Biochemist: The target is an L1 transposable element RRM domain-containing protein from Clupeocephala, or possibly one domain of it.

Its sequence is: MTDHDYNLKVLREACDDSDIEDMEADNSKGHNINWDHTPTKGPNPKKSKVHGETQMAEDSSSTILQAIQVLSGKMDEQTELLKKFEKRIEANTEGAKENKKDISALQKKFDDLLKDNTLLRKSGEEQARYKRRWNLRMNGLPEKEGENTREVVIGILTRVVPLSVEKLRDSVDTVHRLGMKGNAATSNNTPRSIIIQFGMRTVRDEIWKKSKDARVCIEMHIRFKEDFSKEDREARSKLWPLVQEARRKGKRAFLKEGFALIDNKRVDPE

The starting nanobody is: EVQLVESGGGVVQPGGSLRLSCVASRITFNFYFMAWYRQTPGNQRDWLATIPSDGNFFYADSVKGRFTVSRDNAKNTVYLQMNSLRPEDTALYYCRDLIFDYWGQGTLVTVSS

Predicted complex (target, then binder):
């Protein structure tokens, strides 16, 4: 049994007990009210000469009149109870109308928050993509305890592009290994990737283009890759077959971070 | 300043073996990625093997199975063991620091009948 089920029981009990208690109080009061105010008069129905029959008939009439008076009193009690029920129903109806109004207002606020949340998520994703465009990943560089990763990477970069060490130092912002250090010191473990953040996009783009043919990459068994988020890598994997098919059909097709362009039309994953 | 000194070159008969050494001295670098190259007259230097500090050595296809490399980090030395030598292996052999692009002076290996 869940916490929600328990809460429903508690709420139902509080409402029902209150309603029942009000009805019982009204009944108690009605039992003591005298029906004597109700006229019992009508034409005397009997002028019988038989004295005994007349007395028996009057005694029976008196008993019936008492019964009618008691019934009339009980009818008045029921009428008062019905008036109380009517009043309580009207109050509940007004409460339900207010609740409906409040629910509608909350639904509108919820829809507005969902819209804002969606816009903020999209903006954050695009800012992250923009920031990653200044990055490259470098795979395959063995890890060494106490390494100066930044200086090693800059040294490698001077062999990829014909830029001075000074220019590259100014163009490379930060360099770091991805993920947590592990027991990756064995010869069979894959080294952690290195993220290179550039301050100059033109330098990043030149390195990306020239790294594919650079002899240093062959000699050191290293590779440069673009830096994509996990979500964008998944999207690119789904979209790549579509881009390939479009290219086979002679269309202009390009794969972007999280979408494709086929004949200048945006294609999103599923 | 870093100085790389190759040694062990000489004249050897075809089918013979030779072991080259490269000692790094006056080191401010970390002896991280070392490599062996060779150069024949009139040609560019050819990459032979790479000796990373983690022990996962790489070889050019032209020398796989005949040449092996090793390193001794305590001595800042890398070695090139050349077996089954052929006349076309005659060259000037260089060691190189791949990270900071320092070269040794070279040691001559001549394979002649």
């Amino acid at each position: 049994m869940t916490d929600h089920d328990y809460n429903l029981k508690v709420l139902r009990e509080a409402c029902d007990d209150s309603d029942i208690e009000d009805m019982e109080a009204d009944n108690s009061k009605g039992h003591n009210i005298n029906w004597d105010h109700t006229p019992t008069k009508g034409p005397n129905p009997k002028k019988s000469k038989v004295h005994g029959e007349t007395q028996m008939a009057e005694d029976s009439s008196s008993t019936i009149l008492q019964a009618i008076q008691v019934l009339s009193g009980k009818m008045d009690e029921q009428t008062e109870l019905l008036k109380k029920f009517e009043k309580r129903i009207e109050a509940n109806t007004e409460g339900a109308k207010e609740n409906k109004k409040d629910i509608s207002a909350l639904q509108k606020k919820f829809d507005d928050l969902l819209k804002d949340n969606t816009l903020l998520r999209k903006s954050g994703e695009e800012q992250a993509r923009y920031k990653r465009r200044w990055n490259l990943r470098m795979n395959g560089l063995p890890e060494k305890e106490g390494e100066n990763t930044r200086e090693v990477v800059i040294g490698i970069l001077t062999r990829v592009v014909p830029l001075s060490v000074e220019k590259l130092r100014d163009s490379v912002d930060t360099v770091h290994r991805l993920g947590m250090k592990g027991n990756a010191a064995t010869s069979n473990n894959t080294p952690r990737s290195i993220i290179i953040q550039f301050g100059m996009r033109t330098v990043r783009d030149e390195i990306w283009k020239k790294s594919k043919d650079a002899r240093v990459c062959i000699e050191m068994h290293i590779r440069f890759k673009e830096d994509f988020s996990k979500e964008d890598r998944e999207a690119r994997s789904k979209l790549w077959p579509l881009v390939q098919e479009a290219r086979r059909k002679g269309k202009r097709a390009f794969l972007k971070e999280g979408f494709a362009l086929i004949d200048n039309k945006r294609v999103d994953p599923e | 300043e870093v100085q790389l000194v190759e040694s062990g070159g000489g004249v050897v008969q075809p089918g013979g073996s030779l072991r080259l050494s490269c000692v790094a001295s006056r080191i401010t670098f970390n002896f991280y990625f070392m490599a062996w190259y060779r150069q024949t007259p009139g040609n560019q230097r050819d990459w032979l093997a790479t000796i990373p500090s983690d022990g996962n050595f790489f070889y050019a296809d032209s020398v796989k199975g005949r040449f092996t490399v090793s390193r001794d980090n305590a001595k800042n030395t890398v070695y090139l063991q050349m077996n089954s030598l052929r006349p076309e292996d005659t060259a000037l052999y260089y060691c190189r620091d791949l990270i900071f692009d320092y070269w040794g002076q070279g040691t001559l290996v001549t394979v002649s009948s």

Where is the site?

Structural biologist: It spans a target loop carrying L141, P142, K144 and E147, helical residues from V152 to R159, and helical E219 and M220 with their loop neighbours H221 and I222. Numbering is sequential along each chain, not by antibody convention, and every residue numbered above 113 is the target's. All structures and outcomes here are computed predictions, untested by experiment.

Biochemist: What does F31W do? In CDR1, the binder's F31 only grazes target K144.

Structural biologist: It is predicted to bind better and becomes the working design. W31 forms a backbone hydrogen bond to K144, while binder Y32 gains contact with L141 and P142, and F33 with I222. The larger ring may help by settling CDR1 against the target.

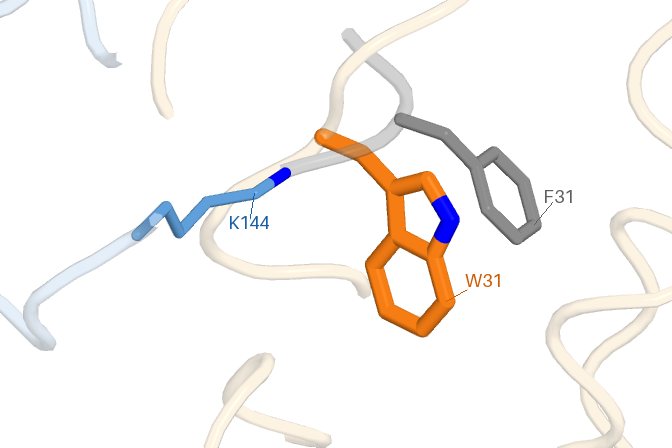
F31W beside target K144, with the old side chain gray, the new one orange and the target blue. Only one of the repeated predictions is pictured each time, with dashes for its possible hydrogen bonds; the text counts only contacts that most of the models share.

Biochemist: And F58Y/L98S/F100Y/D101A? F58 in CDR2 rests on target M220 and H221. In CDR3, L98 touches E219 and M220 and makes a backbone hydrogen bond to R159, F100 skims E151, and D101 lies against R159.

Structural biologist: Predicted affinity is far lower, so the working design stands. The pose shifts: Y58 loses M220, S98 loses E219, and neither Y100 nor A101 holds a lasting contact. Reduced packing on the helices is a plausible cause, but no single substitution can be blamed.

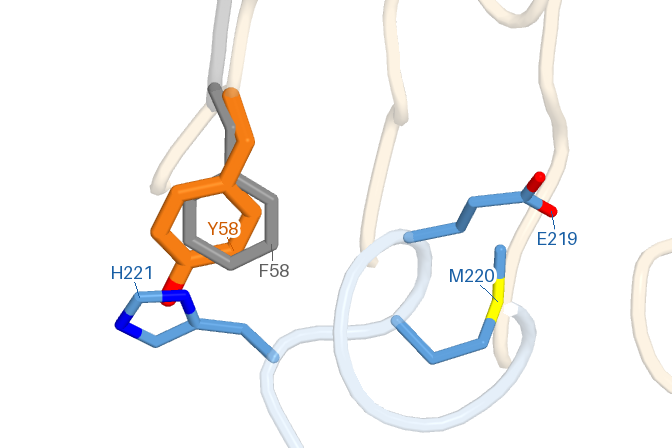
F58Y with target E219, M220 and H221.

Biochemist: What about P52N, where the CDR2 proline hardly reaches target P142?

Structural biologist: The calculation favors it, and it is carried forward. N52 sits against P142, although binder F33 loses I222. Replacing the rigid proline may let CDR2 fit the target loop more closely.

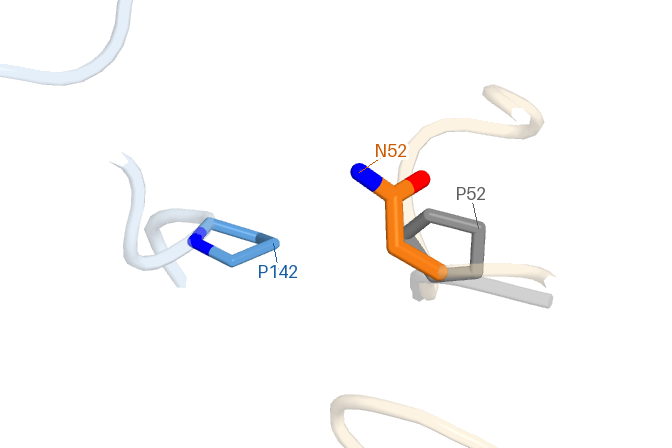
P52N beside target P142.

Biochemist: How does Y32N fare? That CDR1 tyrosine contacts target L141, P142, K144 and V152, and hydrogen-bonds to E147.

Structural biologist: It is predicted to bind far worse and is dropped. N32 retains only K144, and binder W31 loses its backbone hydrogen bond. Asparagine is probably too short to cover the nonpolar patch and reach E147, as tyrosine can with its ring and hydroxyl.

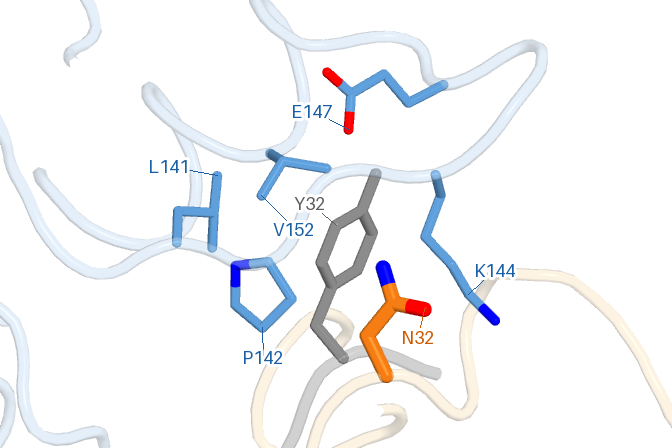
Y32N among target L141, P142, K144, E147 and V152.

Biochemist: Take N30L/N52S/F58L/L98Q. N30 in CDR1 brushes target K144, N52 meets P142, and F58 meets H221, while L98 still engages R159, E219 and M220.

Structural biologist: This candidate is far inferior by the score and is set aside. No reliable binding geometry emerges, so contacts cannot explain the result. Losing hydrophobic surface at binder positions 58 and 98 might contribute.

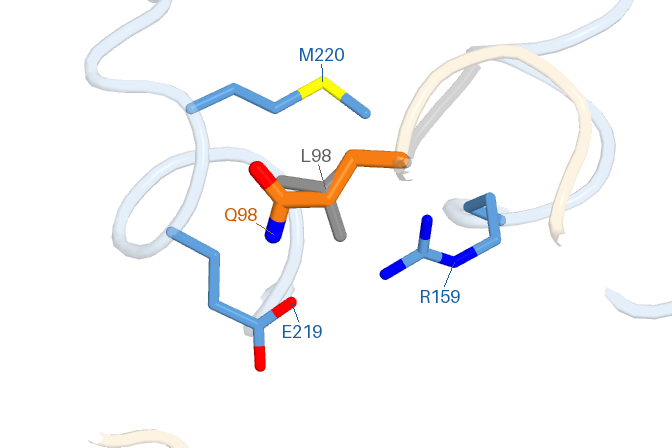
L98Q laid onto the earlier design's pose, with target R159, E219 and M220.

Biochemist: What happens with D54G? The CDR2 aspartate leans on target P142.

Structural biologist: Predicted affinity is about the same, and the working design keeps D54. Glycine makes only a glancing contact with P142, suggesting that the aspartate's packing adds little.

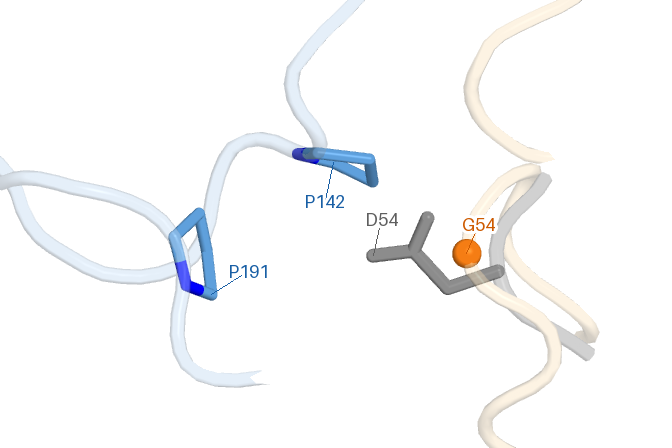
D54G near target P142 and P191.

Biochemist: And W31F/D54G/L98I/F100G? W31 and L98 make backbone hydrogen bonds to target K144 and R159, respectively. L98 also touches E219 and M220, D54 touches P142, and F100 has no consistent partner.

Structural biologist: The combination is superior by the score and becomes the working design. F31 and G54 only skim the target, and G100 has no stable contact. I98 keeps E219 and M220 but loses the hydrogen bond. Binder F33 regains I222, and I99 exchanges V152 and M220 for G155. A branched isoleucine and a flexible glycine may reseat CDR3, though the gain cannot be assigned to any one substitution.

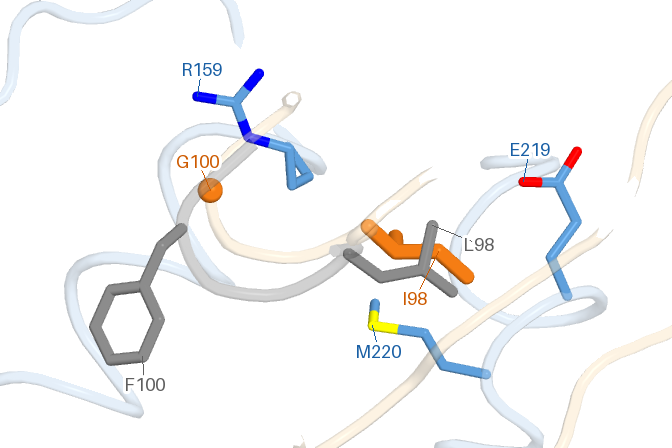
L98I/F100G with target R159, E219 and M220.

Biochemist: What of Y32M/T50I/F58Y/I98P? Y32 covers the target loop and V152, T50 in CDR2 hydrogen-bonds to the backbone of E219, F58 touches H221, and I98 lies on E219 and M220.

Structural biologist: It is strongly disfavored by the calculation and is not kept. The binder cannot be placed with confidence. Methionine and isoleucine lack the hydroxyls they replace, and proline constrains the backbone, so any of these might be responsible.

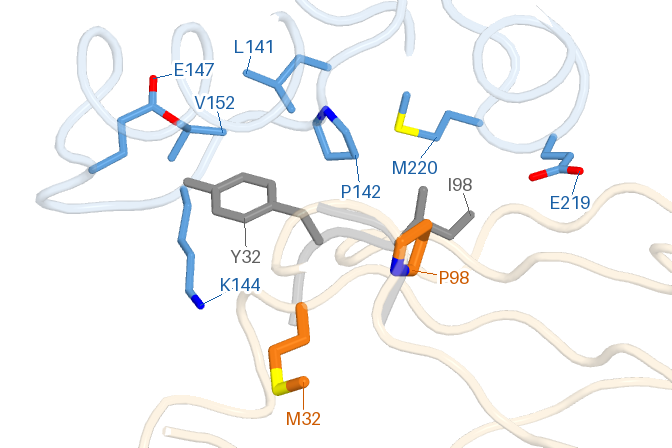
Y32M/I98P laid onto the earlier design's pose, with target residues including P142, E147, E219 and M220.

Biochemist: How about D101N? The binder's aspartate now forms a salt bridge with target R159 as well as lying against it.

Structural biologist: It is predicted to bind about equally well, so D101 stays. Asparagine preserves the packing without the salt bridge. The charge pair seems to add little, perhaps because the cost of shedding water offsets the attraction.

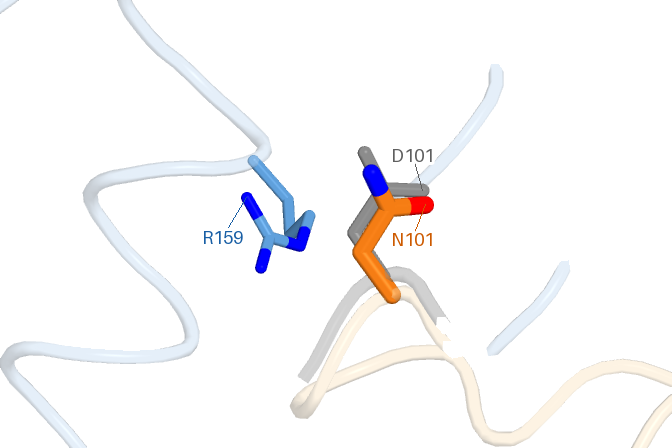
D101N beside target R159.

Biochemist: And N52H, at the asparagine resting on target P142?

Structural biologist: Predicted affinity is lower, and N52 is retained. Histidine still meets P142, but binder F33 loses I222. The bulkier ring may disturb its neighbours. That lost contact is not a full explanation, since it also disappears with the favored P52N.

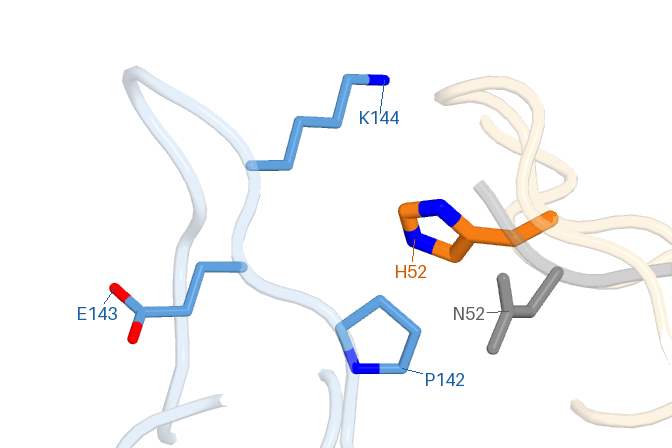
N52H with target P142, E143 and K144.

Biochemist: What does F31S change? The phenylalanine again just brushes target K144.

Structural biologist: The candidate is level by the score and is not adopted. Serine brushes K144 too, so an aromatic ring appears dispensable here in this background, despite the earlier gain with tryptophan.

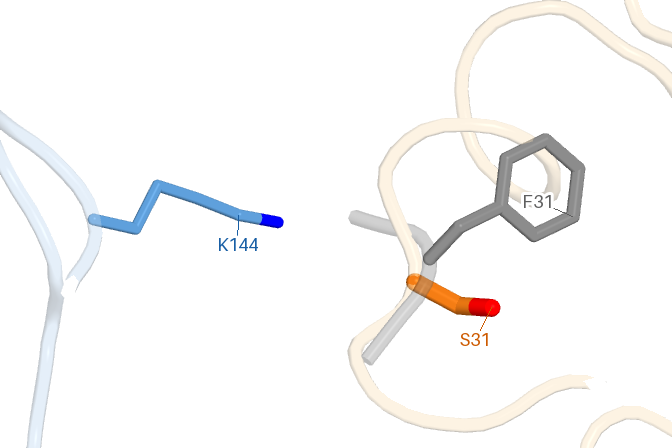
F31S beside target K144.

Biochemist: Consider G54M. The glycine has only faint contact with target P142.

Structural biologist: The calculation has no real preference, and G54 remains. Methionine reaches P142, N189 and P191, but restraining a long, flexible side chain may cost as much as those contacts return.

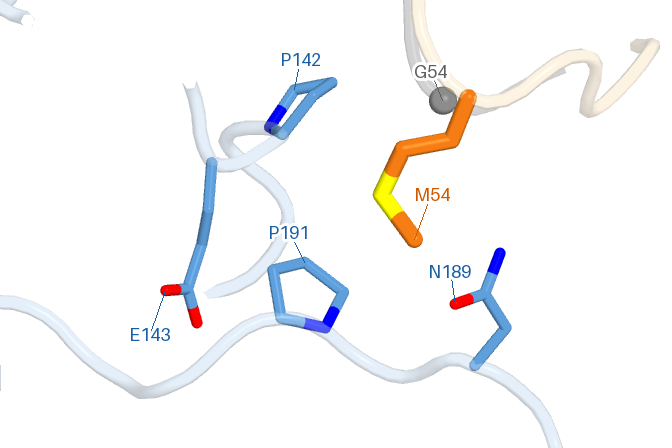
G54M among target P142, E143, N189 and P191.

Biochemist: What about N30L alone? The asparagine now rests against target K144.

Structural biologist: Predicted affinity is essentially unchanged, and N30 stays. Leucine scarcely reaches K144, which suggests that this contact is peripheral.

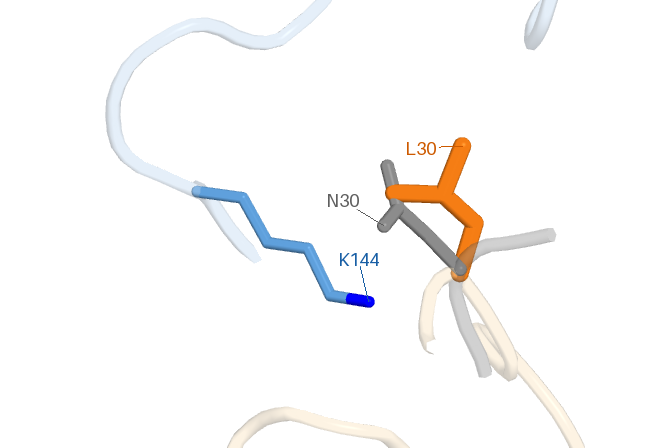
N30L beside target K144.

Biochemist: And Y32F/G54A/F58N/I98M? Y32 has its loop contacts and its hydrogen bond to target E147, G54 grazes P142, F58 meets H221, and I98 meets E219 and M220.

Structural biologist: This candidate is predicted to bind far worse and is discarded. It yields no dependable pose from which to read contacts. Phenylalanine lacks the hydroxyl for E147, a tempting explanation, but losing the ring at binder position 58 or reshaping 98 could matter as much.

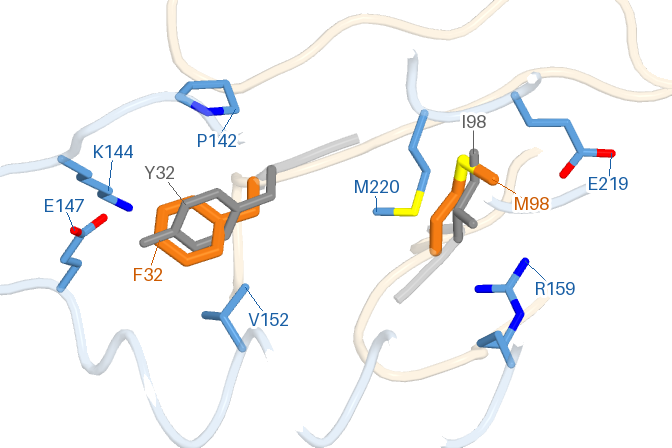
Y32F/I98M with target residues including P142, E147, E219 and M220.

Biochemist: Which design comes out best overall?

Structural biologist: The one carrying P52N/D54G/L98I/F100G, with position 31 back to phenylalanine. It is predicted to bind far better than the starting nanobody, and its interface is modelled with confidence.

Its sequence is: EVQLVESGGGVVQPGGSLRLSCVASRITFNFYFMAWYRQTPGNQRDWLATINSGGNFFYADSVKGRFTVSRDNAKNTVYLQMNSLRPEDTALYYCRDIIGDYWGQGTLVTVSS

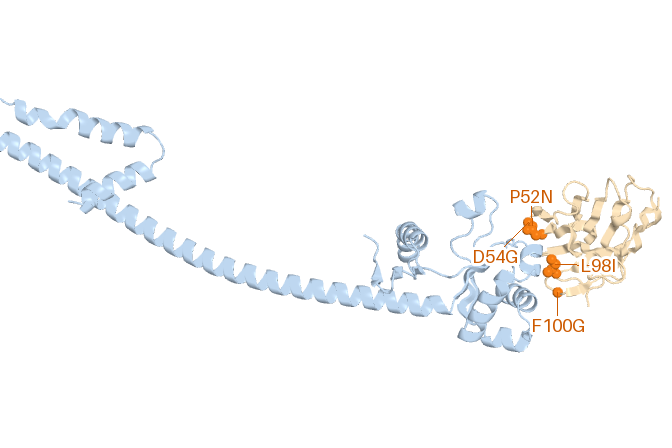
The whole final complex, with the target pale blue, the binder pale orange and side chains that differ from the start as orange spheres.

Biochemist: So what does this target want from a binder?

Structural biologist: The predictions most clearly favor tyrosine at binder position 32, covering target L141, P142, K144 and V152 while hydrogen-bonding to E147. Beside it, aromatic F33 spans from that loop to M220 and I222. Target E219 is held by hydrogen bonds from Y37 and T50, packing from W47 and a salt bridge from R96, although neither these residues nor F33 is varied alone.

The favored design also has asparagine at 52 against P142, phenylalanine at 58 against H221, and isoleucines at 98 and 99 against the helices, followed by glycine. Of these, only position 52 is tested in isolation. Positions 30, 31, 54 and 101 tolerate the single substitutions tried, and extra contacts at 54 bring no predicted gain.

The predictions argue against a short polar residue at 32, against histidine or proline at 52, and against combinations that alter 58 and 98 together, all of which fare far worse, though always alongside other substitutions.